Editing a minibinder against a Rubinisphaera DUF5666 domain-containing protein

Target sequence (possibly one domain of the protein): MSILNAWGGRLVLAACCLCLPATVQAQAPEPAITGTLKSIEAAGRLTQITVTDDQGQDYEVKLNARTDFQIRGSGDAGFVVPGQYLEGTGTLTNEQLFIQSVTIRPVMPGKRSTRRGGIAKLPPRPGQSKSAYMVGGEIEAIGPAPDYPDYTAVKLKAVRGPVIMLEKNYQLTIISDNPELLTEGATVELYGKAPPRNGQFNASGVLVKVEKFDSKEILGGGE

Starting binder, 65 residues: MLDLYELTDEEYERLKREMYRAFREFFRSYLREEGEGDQDEEDNEEDAEFMFQDFWEAFKSLRRR

Co-folded model of the target and the binder:
């Protein structure tokens, strides 16, 4: 018996409608524990981290496949290079998609992105352009923008249609679930309903915040 | 409230597939009403899959507790 049959398609459709507007989802629950990443250990198929809270108490947290694990922070322009996965939202004008804020989901050297590429029109919202689109894909090429000297043109693999137009001072966010990007000293937010027990915390969610990622350290570029 | 981390792996994957199926039907219907119905079925499927990967991440983040 599926525990999901009582939901029906209508509940899922309502959730889809409510979740599409990203700004409506800015309200998040408070973390149970906030601390600093002390150590990282791989043990077979599991990653275990140790987080130290502001009272000096250590907590061991095991990350499994169902843990909502995310690493995020700002990044530098060196992340916007062929082979990296770029996504963002922008306005379509004359077959060009203008984007002011992008997310890079890092692809480590020698690897390929497993995320799907695509472009999709966003539902209109009050005060939003009806030409708003979400785009994502692996970067194929980057170059000067024709007729727009203050922009960088980006072409994504497998995305038909517009050229991506990045503003000179675009905002860049790094998001990853790859434990290789974990850095000792990063801020960690632990989510979960059960209190810590014997130095262990059963986390349903783990968010690691890095102030700024260095593309030379992560991607191994130049030098 | 549904708690994703308490599901077995099979239950989790089944939930994800069922949510994708409903999401796909809603998304495709929405696009047709907004005048995007001239895209062929393969393009609609690709768009739905693309949008769902970010939807699922957002859904998980709402349930992070």
């Amino acid at each position: 018996m599926s525990i999901l049959n009582a939901w029906g398609g209508r509940l899922v459709l309502a959730a889809c409608c409510l979740c599409l507007p990203a700004t409506v989802q800015a309200q998040a629950p408070e973390p149970a524990i906030t601390g600093t990443l002390k150590s990282i250990e791989a043990a077979g198929r599991l990653t275990q981290i140790t987080v130290t809270d502001d009272q000096g108490q250590d907590y061991e947290v095991k990350l499994n496949a169902r843990t909502d694990f995310q690493i995020r922070g700002s990044g530098d322009a060196g992340f916007v290079v062929p082979g990296q996965y770029l996504e963002g939202t922008g306005t379509l004008t004359n077959e060009q998609l203008f984007i002011q804020s992008v997310t890079i989901r890092p692809v480590m050297p020698g690897k390929r992105s497993t995320r799907r590429g695509g472009i999709a029109k966003l539902p209109p919202r009050p005060g939003q352009s009806k030409s708003a689109y979400m785009v994502g894909g692996e970067i194929e090429a980057i170059g000067p923008a024709p007729d727009y000297p203050d922009y960088t043109a980006v072409k994504l693999k497998a995305v038909r249609g517009p050229v991506i137009m990045l503003e000179k001072n675009y905002q860049l966010t790094i998001i990853s679930d790859n434990p290789e990007l974990l850095t000792e000293g990063a801020t960690v937010e632990l989510y979960g309903k059960a209190p810590p027990r014997n130095g262990q915390f059963n986390a349903s969610g783990v968010l690691v915040k890095v102030e700024k990622f260095d593309s030379k350290e992560i991607l191994g570029g130049g030098e | 409230m549904l708690d994703l981390y308490e599901l077995t792996d099979e239950e989790y994957e089944r939930l994800k597939r069922e949510m994708y199926r409903a999401f796909r039907e809603f998304f495709r219907s929405y696009l047709r009403e907004e005048g995007e119905g001239d895209q062929d079925e393969e393009d609609n499927e690709e768009d739905a899959e693309f949008m769902f990967q970010d939807f699922w991440e957002a859904f998980k983040s709402l349930r992070r507790r």

The target site combines beta strands, which carry Asp68, Tyr85, Glu87, Met134 and Tyr191, with loops bearing Arg66, Arg115, Arg116 and Arg160. The binder has two helices and initially no reliable docked position. All structures here are modeled, so read every effect on binding as a prediction rather than a measurement. Each variant edits the best binder so far, called the baseline, and is compared with it.

1. With p.Glu49Gln and p.Arg64Trp, both in helix 2, predicted affinity is higher. A defined complex appears, in which Gln49 hydrogen-bonds to and rests against target Arg116, while Trp64 only grazes target Pro29 and Tyr191. A neutral amide can accept a hydrogen bond from arginine, but either edit could be responsible. This becomes the baseline.

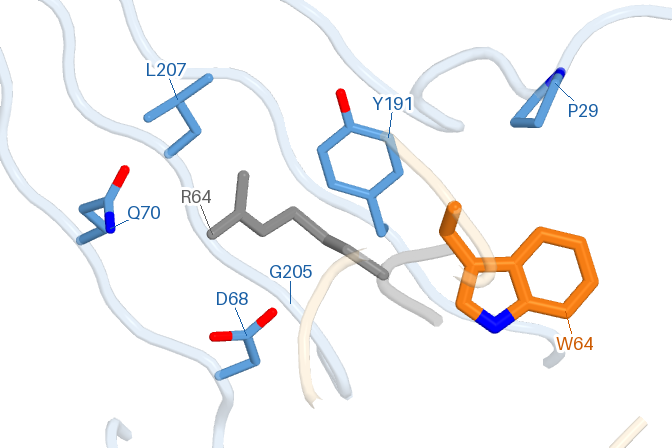
The p.Arg64Trp edit near target Pro29, Asp68 and Tyr191, with the old side chain gray, the new one orange and target residues blue. In every panel, a dashed line is a polar contact in that particular model; only those that persist from model to model count as bonds in the text.

2. The helix 1 combination p.Asp9Glu, p.Ala22Glu and p.Phe26Ala comes out behind in the prediction, and its placement is uncertain. Of the original residues, only Asp9 has a steady contact, a salt bridge to target Arg66. Lengthening that acid may spoil the pairing, or removing the Phe26 ring may loosen the binder's fold.

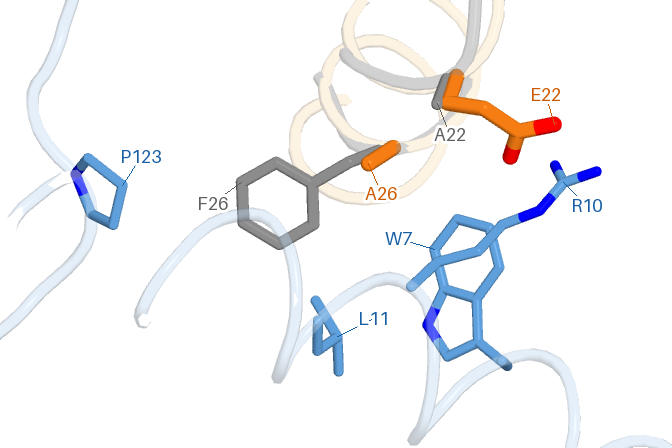
Overlay of p.Phe26Ala and p.Ala22Glu near target Trp7, Arg10, Leu11 and Pro123.

3. Pairing p.Tyr5Met with p.Glu57Asp leaves predicted affinity about the same. In the binder's opening loop, Met5 still lies against target Arg66 and Ser204 but lacks tyrosine's hydrogen bonds to target Asn64 and Asn202. In helix 2, the shorter Asp57 keeps the salt bridge to target Arg115 and loses the one to target Arg105. Those lost bonds seem dispensable here, and the baseline stays.

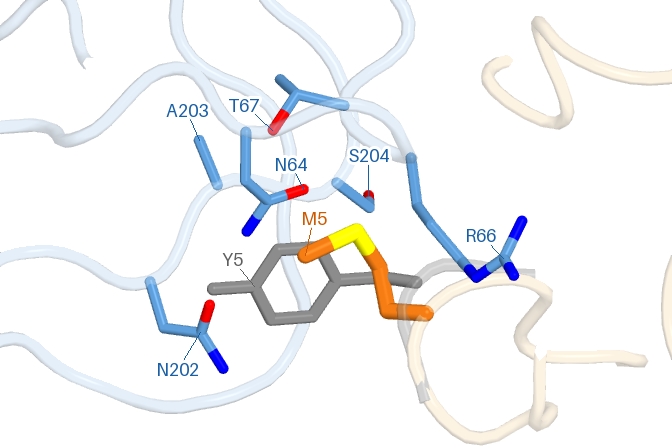
The p.Tyr5Met edit beside target Asn64, Arg66, Asn202 and Ser204.

4. Predicted affinity is much lower with p.Gln53Trp and p.Trp64Leu, both in helix 2. Baseline Gln53 fits against target Arg115 and Arg116 and hydrogen-bonds to the latter's backbone, whereas Trp64 makes only glancing contact. A bulky indole may not fit the glutamine's place, though the variant gives no dependable complex in which to check.

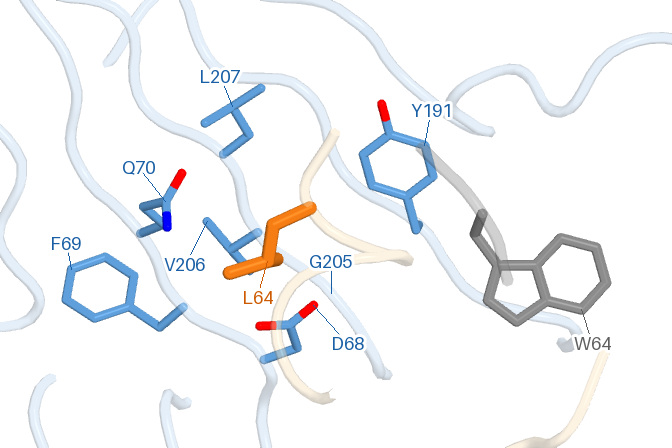
Overlay of p.Trp64Leu among target Asp68, Gln70, Tyr191 and Leu207.

5. Together, p.Tyr30Glu, p.Glu34Trp and p.Phe50Asp are predicted to destabilize the complex greatly, and no clear binding mode remains. In baseline helix 2, Phe50 covers target Gly117 to Ile119 and Met134 to Gly136, where burying a charge would probably be costly. In helix 1, Tyr30 hydrogen-bonds to the backbone of target Leu122 and Glu34 skims target Lys121, so the damage may be shared.

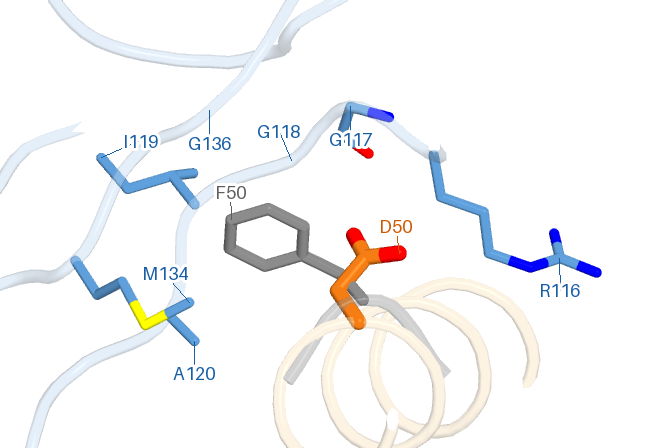
Overlay of p.Phe50Asp against target Gly117, Gly118, Ile119 and Met134.

6. For p.Tyr12Phe with p.Phe59Lys, predicted affinity is lower and the docking is unresolved. Tyr12 in helix 1 leans on target Arg66, while Phe59 in helix 2 has no lasting target contact. The missing hydroxyl could matter, or lysine could disturb the binder's own hydrophobic packing.

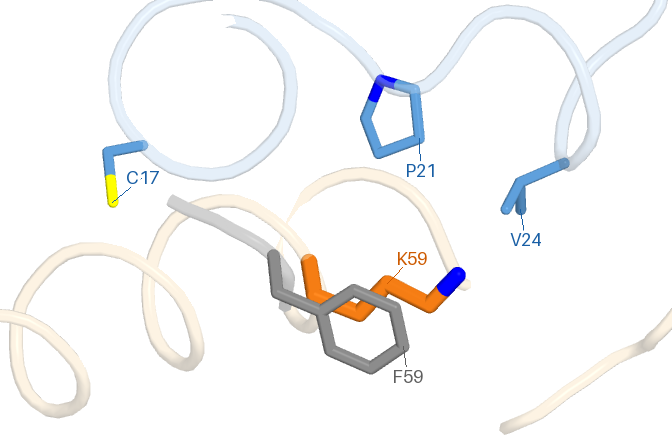
The p.Phe59Lys edit with target Cys17, Pro21 and Val24.

7. The variant carrying p.Ser29Asp and p.Phe50Gly comes out far behind in the prediction and cannot be placed reliably. Ser29 in helix 1 has no steady target partner, so suspicion falls on position 50. Glycine removes the ring covering the patch around target Gly118 and Met134, and it also tends to weaken helices.

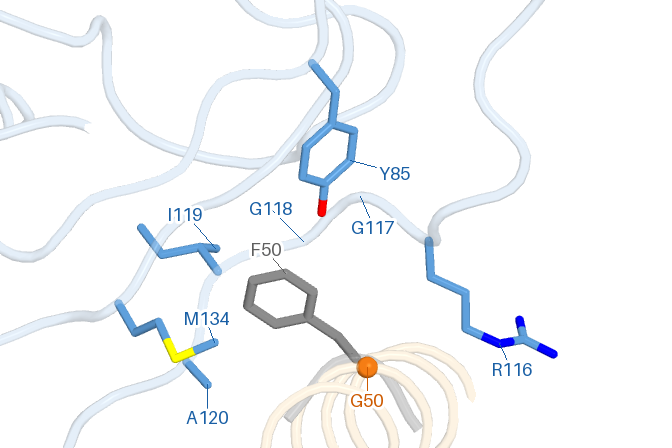
Overlay of p.Phe50Gly near target Tyr85, Gly118, Ile119 and Met134.

8. Combining p.Gln53Tyr and p.Arg65Leu gives much lower predicted affinity, without a trustworthy docked structure. The edits remove both the glutamine that bonds to the backbone of target Arg116 and the terminal arginine that pairs with target Asp68. Two aromatic replacements now suggest that position 53 prefers a slim polar side chain, though neither is tested alone.

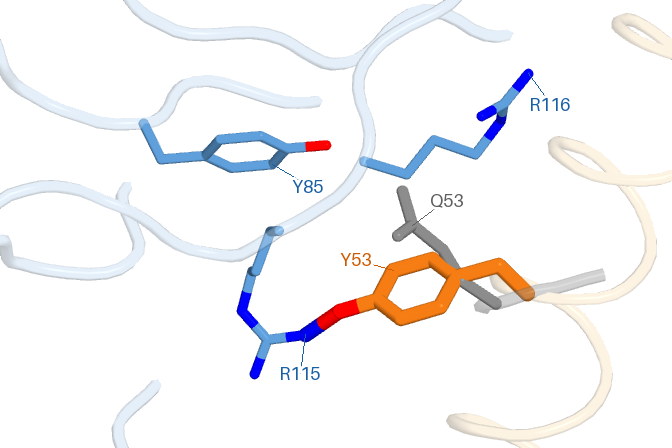
The p.Gln53Tyr edit beside target Tyr85, Arg115 and Arg116.

9. The set p.Ser29Glu, p.Ser61Arg and p.Arg65Asn comes out ahead in the prediction. Asn65 gives up arginine's salt bridge to target Asp68, instead meeting target Pro29 and hydrogen-bonding to the backbones of target Glu30 and Gly192. Binder Lys60 takes over the bridge. Glu29 makes no steady contact and Arg61 sits near the like charge of target Arg72, so the rearranged tail is the likeliest explanation. All three edits carry forward.

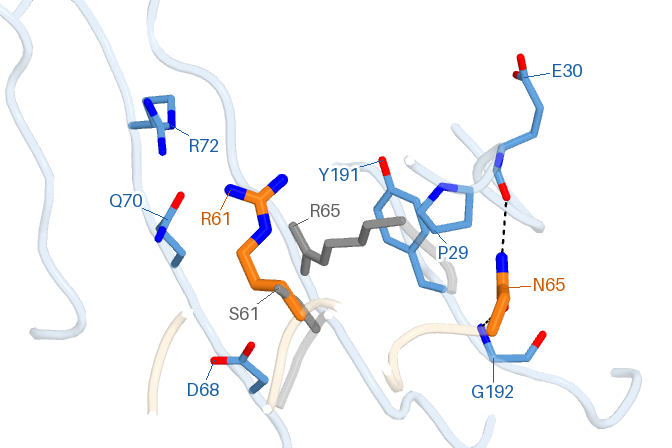
Overlay of p.Arg65Asn and p.Ser61Arg with target Pro29, Glu30, Asp68, Arg72 and Gly192.

10. Adding p.Tyr5Met, p.Glu46Ala and p.Asp47Asn is predicted to stabilize the complex. In helix 2, Asn47 trades a salt bridge with target Arg160 for a hydrogen bond to the backbone of target Ile119, and Ala46 brushes target Gly117. Met5 keeps the packing against target Arg66, and binder Tyr30 gains a bond to the backbone of target Lys121. Since Met5 was earlier part of a neutral pair, removing two acids may be what helps. This is the new baseline.

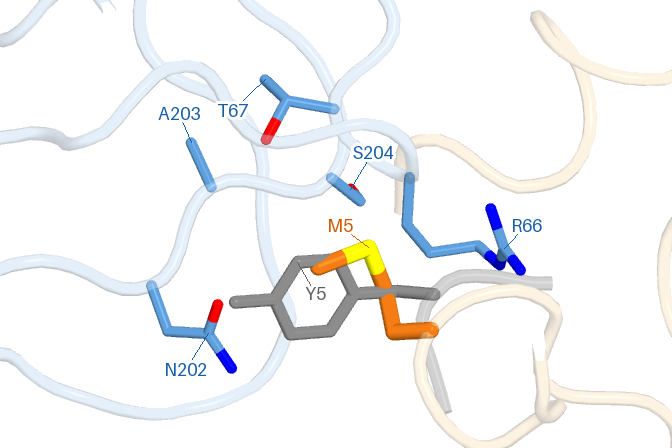
The p.Tyr5Met edit near target Arg66, Asn202, Ala203 and Ser204.

11. With p.Glu18Val and p.Glu34His in helix 1, predicted affinity is lower. Glu18's hydrogen bond to target Ser2 and Glu34's salt bridge to target Lys121 disappear, and neither replacement finds a steady partner. Binder Tyr30 also loses its bond to the target backbone. The cost plausibly comes from giving up contacts with nothing in return.

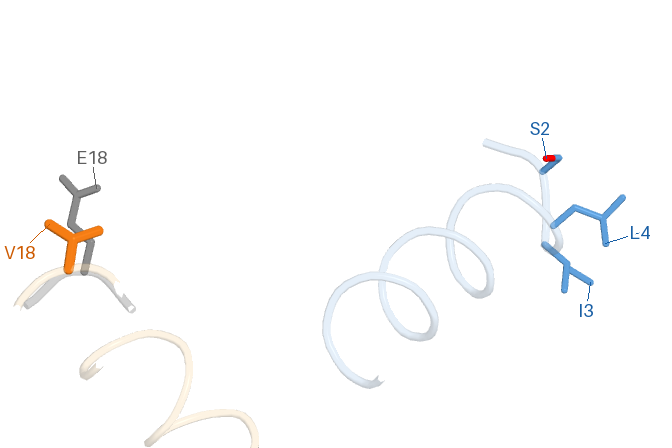
The p.Glu18Val edit beside target Ser2, Ile3 and Leu4.

12. Another helix 1 pair, p.Tyr12Val and p.Arg21Lys, comes out behind in the prediction. Valine loses tyrosine's contact with target Arg66, and the backbone of binder Leu7 stops hydrogen-bonding to that arginine. Position 21 has no steady target contact in either form, suggesting that the ring at position 12 helps hold target Arg66 in place.

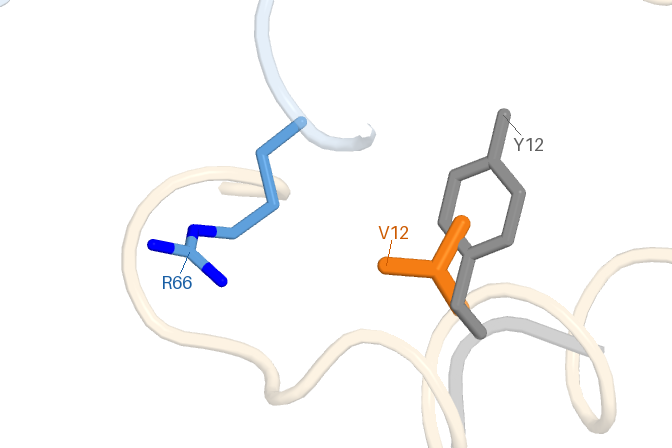
The p.Tyr12Val edit next to target Arg66.

13. The edits p.Glu18Tyr and p.Glu36Phe are predicted to destabilize the complex substantially. Tyr18 loses glutamate's bond to target Ser2. In the loop between the helices, Phe36 rests on target Lys121 in place of a hydrogen bond to target Tyr133. Aromatic bulk seems a poor substitute for at least one of these polar contacts.

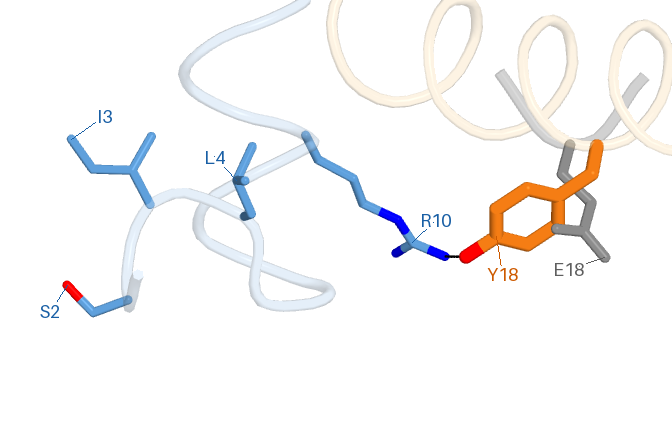
The p.Glu18Tyr edit with target Ser2, Ile3, Leu4 and Arg10.

14. Predicted affinity is far lower with p.Tyr12Ile, p.Phe26Leu and p.Phe27Leu, which replace three rings in helix 1. Ile12 hardly reaches target Arg66, Leu26 keeps target Ala14 but loses target Cys17 and Leu18, and Leu27 leaves target Ala120. Binder Tyr30 and Glu34 also lose their bonds to target Lys121, so the smaller side chains may change how the whole helix sits.

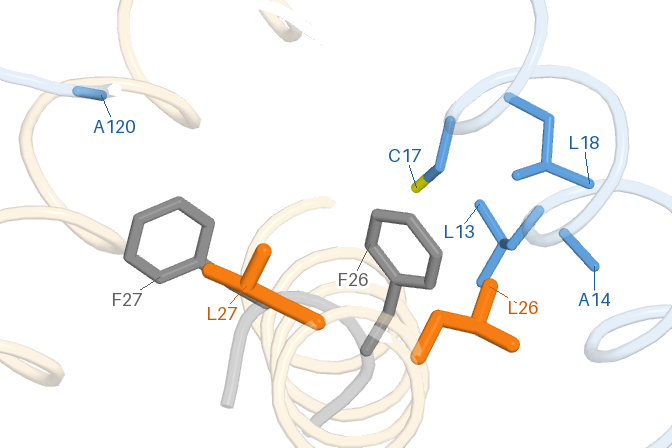
The p.Phe26Leu and p.Phe27Leu edits near target Ala14, Cys17, Leu18 and Ala120.

15. A variant with p.Ala22Pro, p.Met51Leu and p.Leu62Gln has lower predicted affinity. In helix 2, branched Leu51 retains target Ala120 but misses target Met134, and polar Gln62 exchanges target Leu20 and Val24 for target Cys19. Pro22 loses a faint contact with target Leu13 and may distort helix 1, where Phe23, Phe26 and Phe27 each lose a target contact. Any of the three edits could contribute.

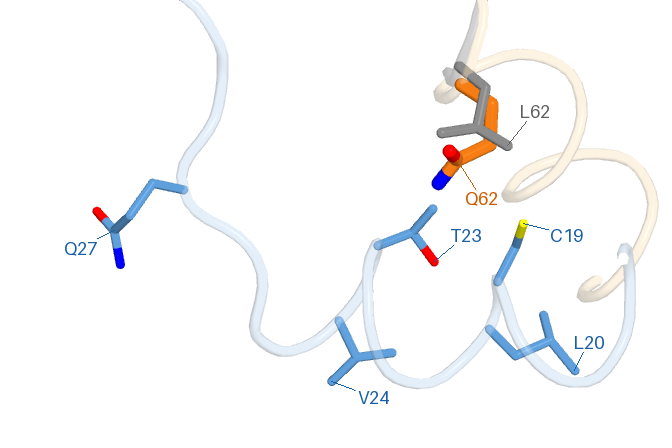
The p.Leu62Gln edit among target Cys19, Leu20, Thr23 and Val24.

16. In helix 2, p.Asp54Gln plus p.Glu57Asp comes out ahead in the prediction. Asp54 pairs with target Arg115 but lies close to the negative target Glu87. Gln54 removes that likely repulsion while hydrogen-bonding to the arginine and staying against target Met134. Asp57 bridges target Arg105 and Arg115, whereas Glu57 in this baseline only grazes target Asp68, which may be why the edit looks more useful than in variant 3. Binder Gln53 also gains a bond to target Tyr85. Both edits are kept.

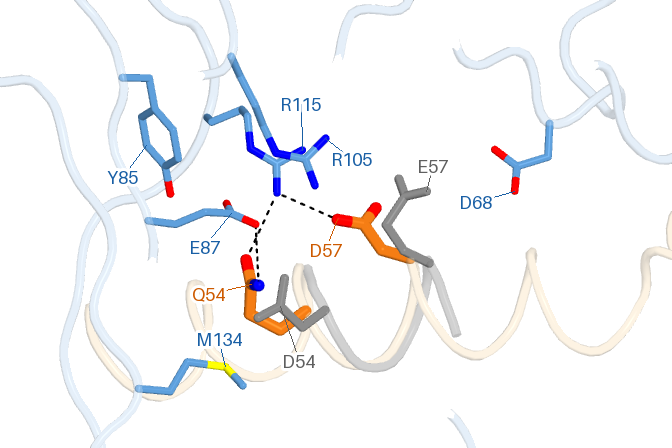
The p.Asp54Gln and p.Glu57Asp edits with target Glu87, Arg105, Arg115 and Met134.

17. The helix 1 edits p.Met19Phe and p.Phe26Ile finish roughly level with the baseline in the prediction. Packing against target Leu4 and Cys17 gives way to marginal contacts with target Leu13 and Ala14, while binder Tyr30 regains target Pro123. Position 26 apparently need not be aromatic in this setting. Neither edit is kept.

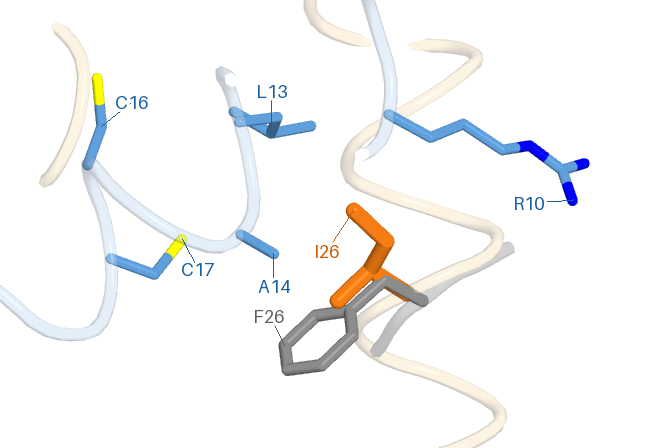
The p.Phe26Ile edit near target Leu13, Ala14 and Cys17.

18. Introducing p.Glu34Met and p.Arg63Asn is predicted to stabilize the complex. Met34 replaces the salt bridge to target Lys121 with packing, plausibly along the lysine's hydrocarbon stem, a contact His34 lacked. In helix 2, Asn63 hydrogen-bonds through its backbone to target Ser204, which Arg63 only brushes. Their contributions cannot be separated, and both are kept.

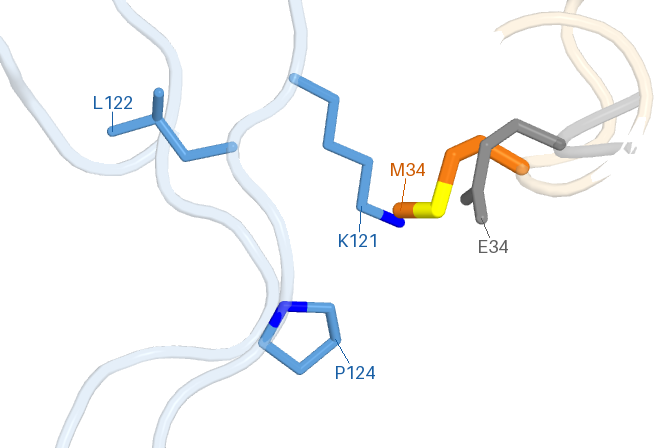
The p.Glu34Met edit beside target Lys121, Leu122 and Pro124.

Variant 18 is the best design overall, with much higher predicted affinity than the start. Its sequence is: MLDLMELTDEEYERLKREMYRAFREFFREYLREMGEGDQDEEDNEANAQFMFQQFWDAFKRLNWN

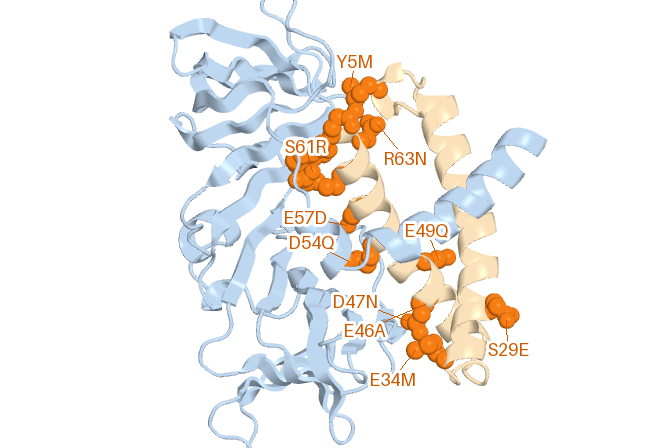
The whole final complex, with the target pale blue, the binder pale orange and side chains that differ from the start as orange spheres.

The predictions favor a helix 2 with a hydrophobic center and polar edges, although every preference is inferred from combined edits. Binder Phe50 and Met51 cover the surface around target Gly118, Ala120 and Met134. Neutral amides at binder positions 47, 49, 53 and 54 hydrogen-bond to the stretch from target Arg115 to Ile119. Charges have matching partners: binder Asp43 with target Arg160, binder Asp57 with target Arg105 and Arg115, and binder Lys60 with target Asp68. Binder Trp64, at first a marginal contact, ends up seated against target Asp68, Gln70, Tyr191 and Leu207.

Elsewhere, the predictions favor surrounding target Arg66 with binder Met5, Leu7, Asp9 and Tyr12. They also favor binder Phe27, Tyr30 and Met34 along target Ala120 to Pro123, and polar Glu36 facing target Tyr133. Contacts with the target's first two dozen residues are absent from the final site and look less dependable. The modeled results argue against a charge or glycine at binder position 50, aromatic bulk at 53, smaller side chains at 12, valine or tyrosine at 18, proline within helix 1, and an acid close to target Glu87.